The target was a fungal HMG box domain-containing protein, or possibly one domain of it: MPKDETKRPRDRKKKDPNAPKRAMSAYMFFANEQRETVREENPGIAFGQVGKVLGEKWRALTTEEKAPYEKMAQDDKKRYEADKAKYNGTV

The starting binder was a nanobody (VHH): EVQLVESGGGLVQPGGSLTLSCAASGFTVSLYDMAWYRQAPGKKRELVAGIFLSGSTVYDDSVKGRFTISRDNAKNSVYLQMNSLRAEDTAVYYCARFNLDPEAPGTFVWGQGTLVTVSS

In silico complex, binder last:
Amino acid sequence: MPKDETKRPRDRKKKDPNAPKRAMSAYMFFANEQRETVREENPGIAFGQVGKVLGEKWRALTTEEKAPYEKMAQDDKKRYEADKAKYNGTV
Amino acid sequence: EVQLVESGGGLVQPGGSLTLSCAASGFTVSLYDMAWYRQAPGKKRELVAGIFLSGSTVYDDSVKGRFTISRDNAKNSVYLQMNSLRAEDTAVYYCARFNLDPEAPGTFVWGQGTLVTVSS
Repeated sequence: MPKDETKRPRDRKKKDPNAPKRAMSAYMFFANEQRETVREENPGIAFGQVGKVLGEKWRALTTEEKAPYEKMAQDDKKRYEADKAKYNGTV
Repeated sequence: EVQLVESGGGLVQPGGSLTLSCAASGFTVSLYDMAWYRQAPGKKRELVAGIFLSGSTVYDDSVKGRFTISRDNAKNSVYLQMNSLRAEDTAVYYCARFNLDPEAPGTFVWGQGTLVTVSS
């Protein structure tokens, strides 16, 4: 039995539509930005293979090349934490 | 934690219609590429339809014009509208979320599947 009545427990059947959207990772920002480029560079690529190519491109980036995406992720984490704090403070 | 639950499968006559639903929990569908795959007996699991984060869609040639993938972000769900069904559409249909984890690139999170049987 969950004992946490003061938190917003996961209620059985469906998600609360007002729950804050989870933060995106640096890789998610990169992948979303680069997806069209991968499709253009690899004509006819299968839907499931796009992710493999994106992962390879991400692993090939230097720390400096990753930095813009890490900043986007840090900013989105701040957004998520603020939204979560507001949500948890609502009765 | 992450779960995909398919529903709406069943027995339908050729020419009929079904709507498949995929209810997602543990993540936000609008942040991921989502897809429907199917697996007929003795065949490999194959793409039916995909919807990218951008909203762009792709379809296998065998279902173009008959099937439509969509998502409802408020309900955190993905749908497959299937019209003009044929016997060769008989398969287990799986909802899939594209994994955006650099430790596991090119993999999917799968649902348990829902059976669609098209038979007269």

The site considered here lay mostly on the target's helices. It combined nonpolar and aromatic side chains (Y27, M28, A31, F47, V50 and W58), glycines that leave the backbone accessible (G48, G51 and G55), and polar or charged residues (N32, R35, E36, R39 and K52). Target loops added K14, K15 and M24. Numbering runs sequentially along each chain and follows no antibody scheme.

All structures and effects on binding were computed, not measured. Each trial mutated the incumbent, the best design up to that point, and was compared with it.

In trial 1, swapping I51F, D101I, P105A and G106Y into the starting binder impaired predicted binding. The set placed an aromatic ring in CDR2, while in CDR3 it removed a charge, released a proline's constraint and replaced a glycine with a bulky residue. Neither design could be placed reliably on the target, so contacts could not explain the loss. The start remained the incumbent.

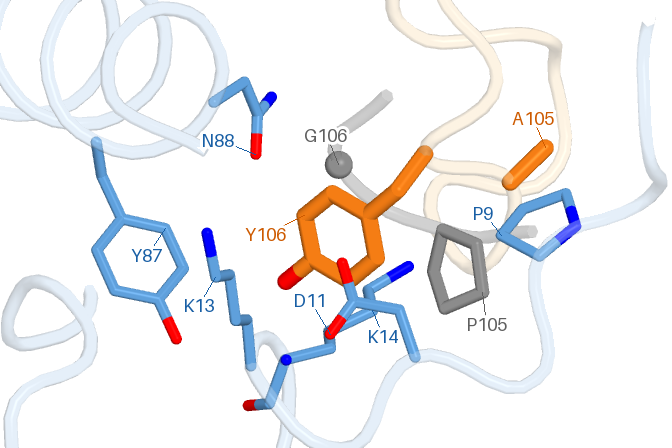
G106Y and P105A in superimposed models near target P9, D11, K13, K14, Y87 and N88, with old side chains gray, new ones orange and target residues blue. Throughout, dashed lines are the polar contacts of just the one model drawn; the text follows the consensus of the predictions, so the two can differ.

When the binder carried T28S in trial 2, its predicted affinity held roughly steady. This CDR1 mutation kept a hydroxyl and removed a methyl group. The binding geometry was still uncertain, and the mutation was not retained.

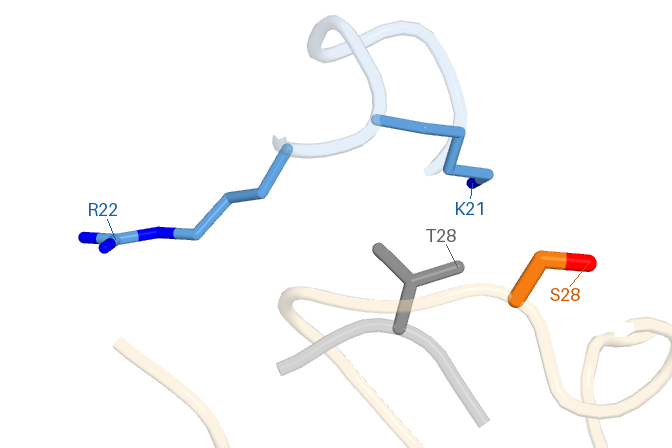
T28S with target K21 and R22.

In trial 3, the mutations T28S, L31I, D33P and F52Y greatly boosted predicted affinity. Where the start had lacked a dependable pose, this variant had a defined interface. In CDR1, I31 rested against target M24 and made a backbone hydrogen bond to target N32, while P33 lay against target R35 and F47. In CDR2, Y52 met target R35, R39 and F47. Binder S28 had no consistent partner.

Proline offers a compact nonpolar ring to a neighboring phenylalanine, and tyrosine suits a surface that mixes aromatic and charged groups. That chemistry may have helped, but no single mutation could take the credit, and T28S alone had done little. All four were carried forward in the new incumbent.

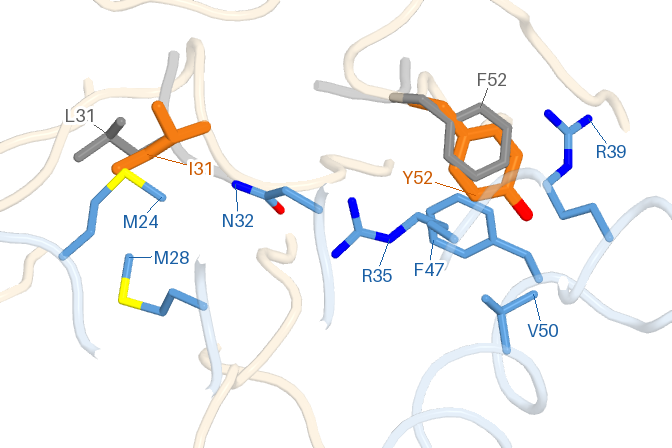
F52Y and L31I with target M24, M28, N32, R35, R39, F47 and V50.

Variant G106S, assessed in trial 4, showed a large loss in predicted affinity. In CDR3, G106 had grazed target G48, G51 and K52, but with serine the binder's placement became uncertain. There may have been little room for a side chain so near the helix, or the loop may have needed a backbone shape that favors glycine.

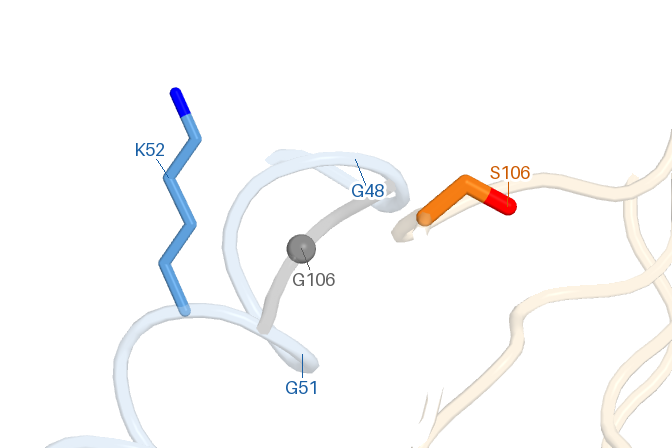
G106S in superimposed models, with target G48, G51 and K52.

The outcome of G26P, S28P, I31V and P105S in trial 5 was a large loss in modelled binding. In the incumbent, G26 had brushed target K15 and R22, S28 had been free of lasting contacts, I31 had engaged target M24 and N32, and P105 had covered target G55. The variant had no reliable pose. Two new prolines could have distorted CDR1, and the other mutations reduced nonpolar surface, but their effects could not be separated.

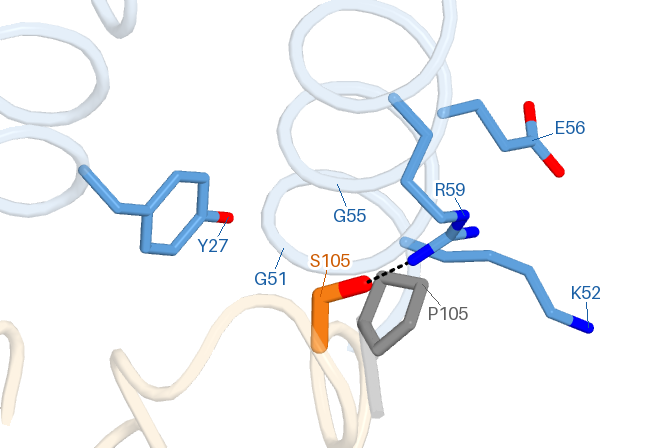
P105S with target Y27, G51, K52, G55, E56 and R59.

Swapped into the incumbent in trial 6, S28R, Y52F, D101E and G106Q impaired predicted binding. The nanobody docked differently, with residue 52 leaving target R35, R39 and F47 for E33, P68, Y69 and M72. Residue 101 traded a slight contact with target Y27 for a backbone hydrogen bond to target K57, and neither R28 nor Q106 of the binder found a stable partner. These new contacts belonged to a relocated binder and did not reveal which mutation caused the loss.

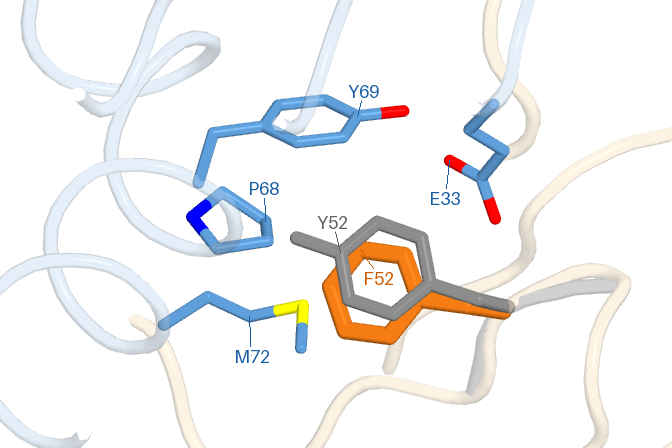
Y52F in superimposed models, with target E33, P68, Y69 and M72.

When the binder carried D101K in trial 7, its expected affinity fell. In CDR3, D101 had only skimmed target Y27, and K101, in an altered pose, only skimmed target E41 and K57. Such faint contacts explained little, although reversing the charge may have been unfavorable near a site rich in arginine and lysine.

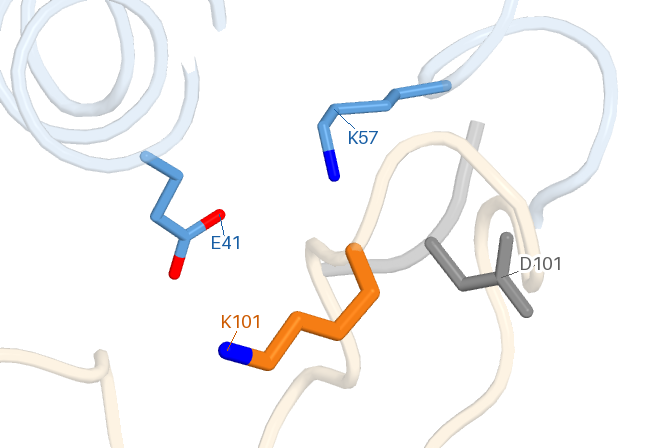
D101K in superimposed models, with target E41 and K57.

In trial 8, the P105K mutation severely compromised predicted affinity. The CDR3 proline had sat against target G55, whereas the lysine made no lasting contact and the pose changed. A glycine leaves a shallow patch on a helix, which a compact ring probably filled better than a long, charged chain could.

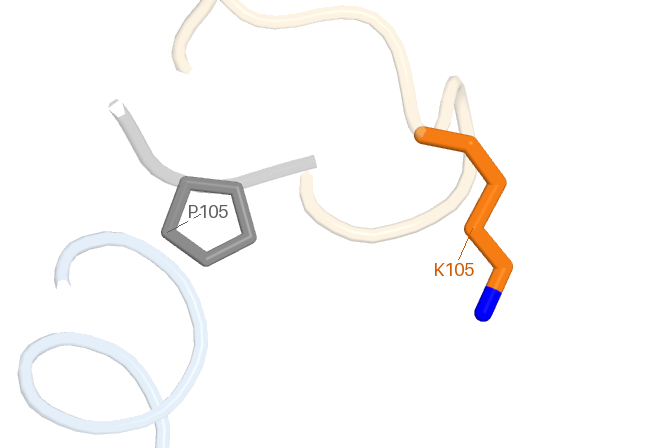
P105K in superimposed models, with no target residue near enough to draw.

Variant F108R, in trial 9, showed a large drop in computed affinity. In CDR3, F108 had pressed against target F47 and G48, and with arginine no dependable pose emerged. The likely cost was replacing an aromatic contact with a charged group that is expensive to bury.

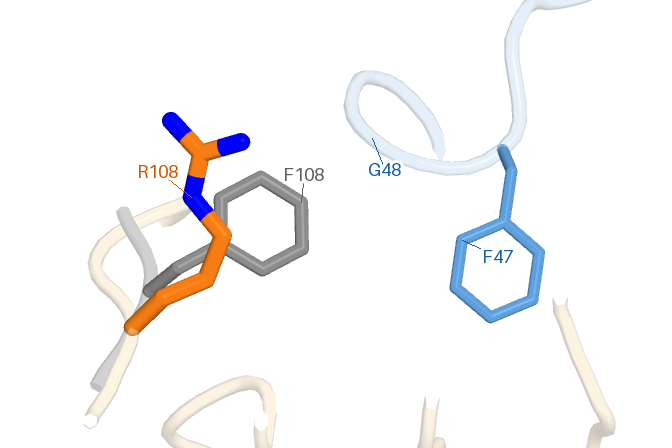
F108R with target F47 and G48.

The outcome of S56R in trial 10 was a large loss in predicted binding. The CDR2 serine had formed a hydrogen bond to target R39, and the variant could not be placed with confidence. A serine hydroxyl can accept a hydrogen bond from arginine, whereas a second arginine would plausibly bring crowding and repulsion.

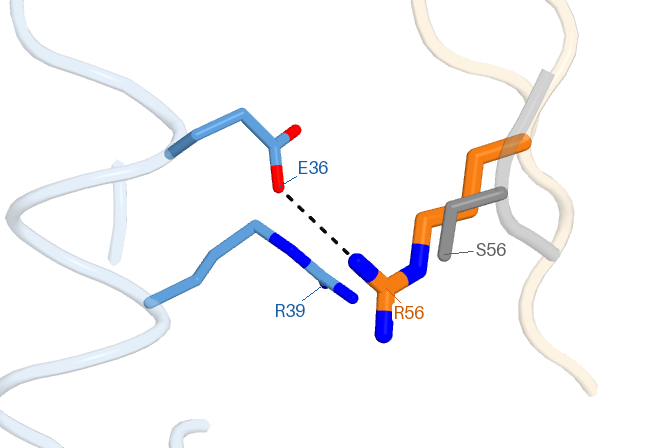
S56R with target E36 and R39.

Introduced into the incumbent in trial 11, P102K sharply impaired modelled binding. This CDR3 proline had nestled against target Y27 and W58, and its replacement left the pose unresolved. Proline rings pair well with aromatic faces, and a flexible lysine probably made a poor substitute.

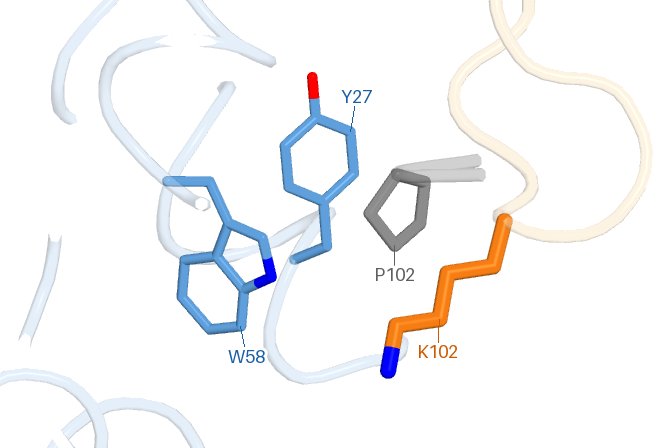
P102K in superimposed models, with target Y27 and W58.

With S28A, A35V, S56G and F98I in trial 12, the binder's predicted affinity fell steeply. Binder A35 and F98 had both met target F47, and F98 had also reached target V50. In a different pose, V35 lay against target P68, and I98 lightly contacted target L61, E65 and Y69. Binder residue 56 lost its hydrogen bond to target R39, while residue 28 stayed unengaged. Branched side chains may have fitted poorly around target F47, but no mutation was isolated. The trial 3 design remained the incumbent.

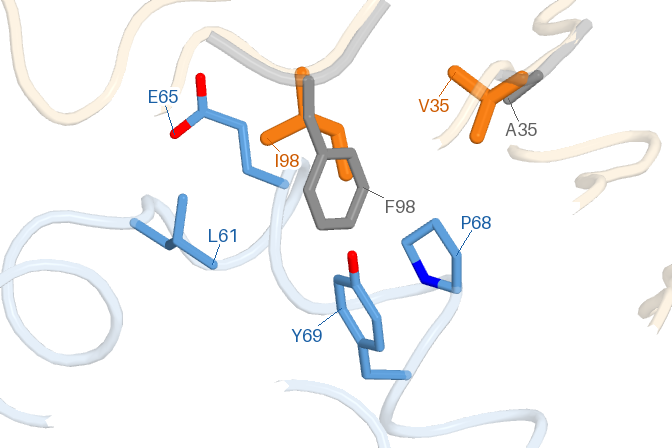
F98I and A35V in superimposed models, with target L61, E65, P68 and Y69.

In trial 13, the F98E mutation boosted predicted affinity. At the base of CDR3, phenylalanine had contacted target F47 and V50, whereas glutamate merely brushed target G51. The contacts therefore did not explain the gain. A negative charge may have suited the neighborhood of target R35, although no salt bridge between them appeared in this model. F98E was carried forward.

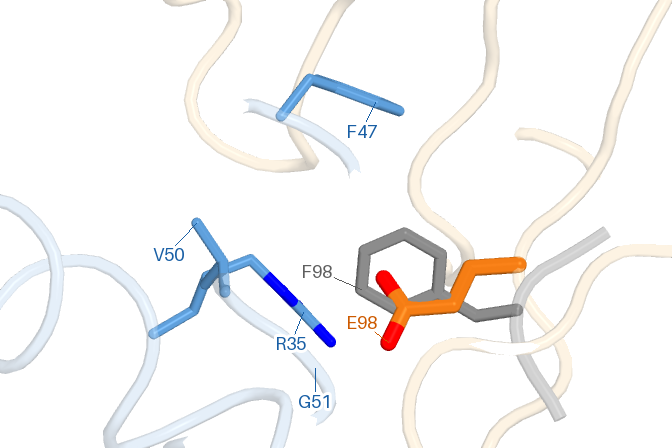
F98E with target R35, F47, V50 and G51.

The trial 14 variant, carrying S28T, I31L, P33E and E103D, showed a loss in predicted affinity. Binder T28 grazed target K21, L31 lost the light contacts that I31 had made with target M24, M28 and N32, and residue 103 remained unengaged. Like the proline before it, E33 lay against target R35 and F47. It added salt bridges to target R35 and R39, but also approached the like charge of target E36.

Elsewhere, target R35 gained a salt bridge from binder E98 and contact with binder L53, while losing contact with binder Y52. Repulsion, the cost of stripping water from charges and lost packing may have outweighed the new salt bridges. The variant was set aside.

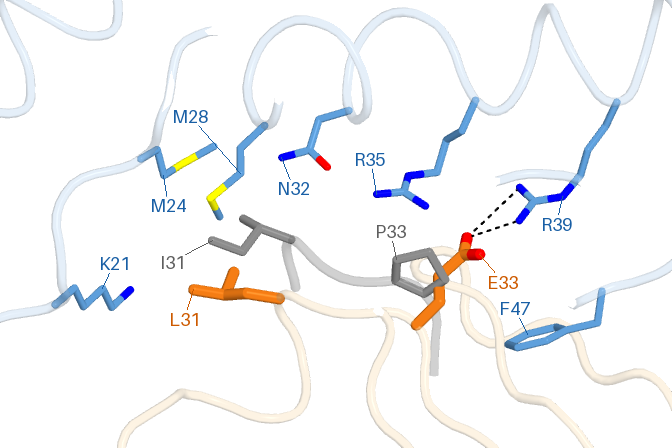
P33E and I31L with target K21, M24, M28, N32, R35, R39 and F47.

The outcome of L53N in trial 15 was an improvement in predicted binding. The CDR2 leucine had leaned on target N32. Asparagine preserved that contact and added a hydrogen bond to target R35, while neighboring binder Y52 gained contact with target V50. An amide of roughly leucine's size apparently suited this polar patch better, since its oxygen can accept a hydrogen bond from arginine. L53N joined the incumbent.

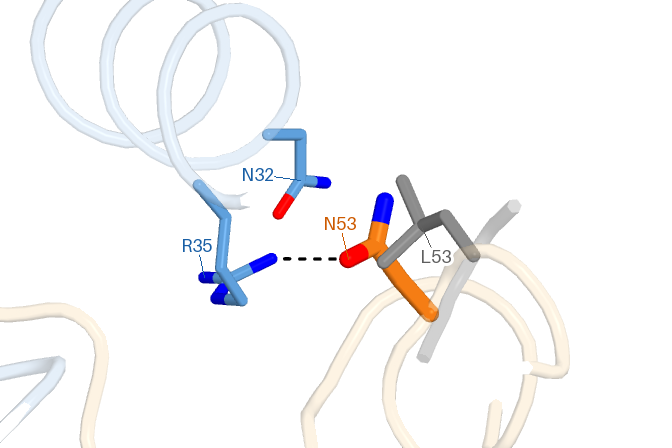
L53N with target N32 and R35.

Swapped into that incumbent in trial 16, P33Y greatly impaired predicted binding. Tyrosine kept the contact with target F47 but lost the one with target R35. Binder Y52 also lost its packing against target V50, as did binder N53 against target N32, although binder E98 gained a salt bridge to target R35. The larger ring probably disturbed the joint fit of CDR1 and CDR2, and proline was retained.

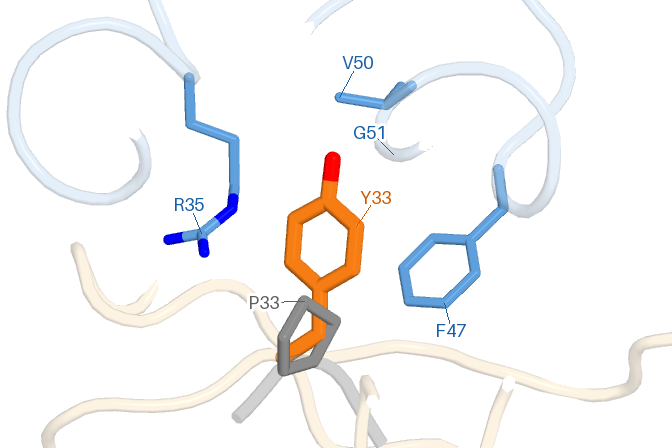
P33Y with target R35, F47, V50 and G51.

When the binder carried P102H in trial 17, its expected affinity stayed about level. In this incumbent the proline rested on target Y27, and histidine reached both target Y27 and W58. Set beside the lysine result, obtained in an earlier incumbent, this suggested that the aromatic patch accepted a ring without strictly requiring proline. The mutation was not kept.

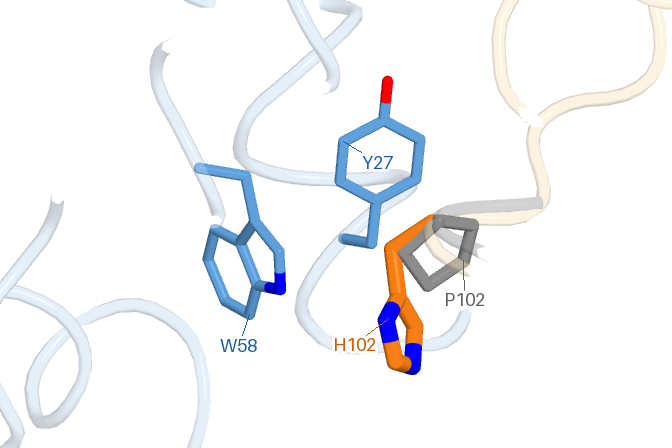
P102H with target Y27 and W58.

In trial 18, the G26Y mutation left predicted affinity essentially unchanged. The CDR1 glycine had brushed target K14, and tyrosine made only glancing contacts with target K13, K14 and K15. Binder L100 also gained contact with target Y27. The lysine-rich stretch probably offered room for the ring but no pocket to bury it, and the incumbent stood.

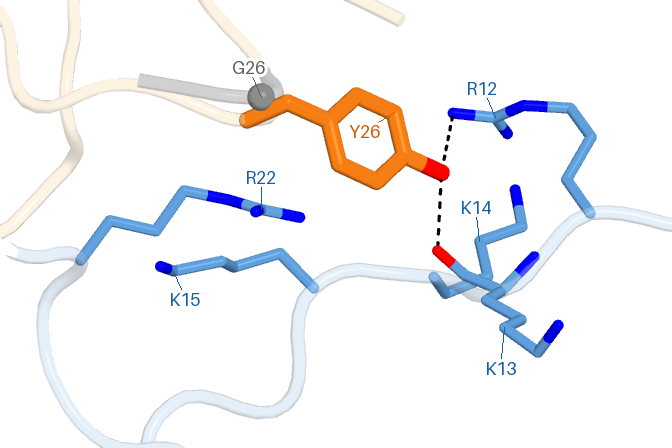
G26Y with target R12, K13, K14, K15 and R22.

The best design overall came from trial 15 and differed from the start by T28S, L31I, D33P, F52Y, L53N and F98E. Its predicted binding was far better than the start's, and its interface was modelled with confidence.

Its sequence was: EVQLVESGGGLVQPGGSLTLSCAASGFSVSIYPMAWYRQAPGKKRELVAGIYNSGSTVYDDSVKGRFTISRDNAKNSVYLQMNSLRAEDTAVYYCARENLDPEAPGTFVWGQGTLVTVSS

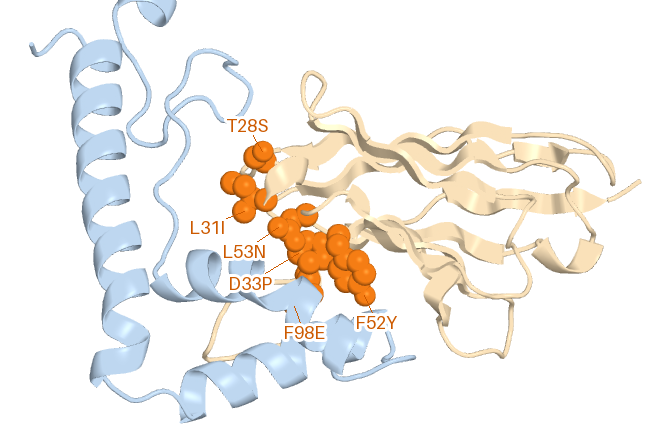
The whole final complex, with the target pale blue, the binder pale orange and side chains that differ from the start shown as orange spheres.

Taken together, the predictions favored a binder that surrounded target F47 with nonpolar and aromatic side chains: P33, A35, Y52, V58, F108 and framework L47. Along the adjoining polar surface they favored small hydrogen-bonding residues, with binder N53 meeting target R35, S54 meeting target E36 and, in an earlier incumbent, S56 meeting target R39. Binder I31 covered target M24, Y32 and L100 covered target M28, and framework E1 paired with target K14, though none of these was tested alone. In CDR3, the preferred residues were glutamate over phenylalanine at 98, proline or histidine at 102, proline at 105, glycine at 106 and phenylalanine at 108.

The predictions disfavored lysine at binder positions 101, 102 and 105, arginine at 56 and 108, a bulky ring at 33, and even a small side chain at 106. They tolerated the single mutations tried at peripheral positions 26 and 28. Extra salt bridges did not guarantee a predicted gain, and the favored design combined a close fit around target F47 with neutral polar partners for the charged residues beside it.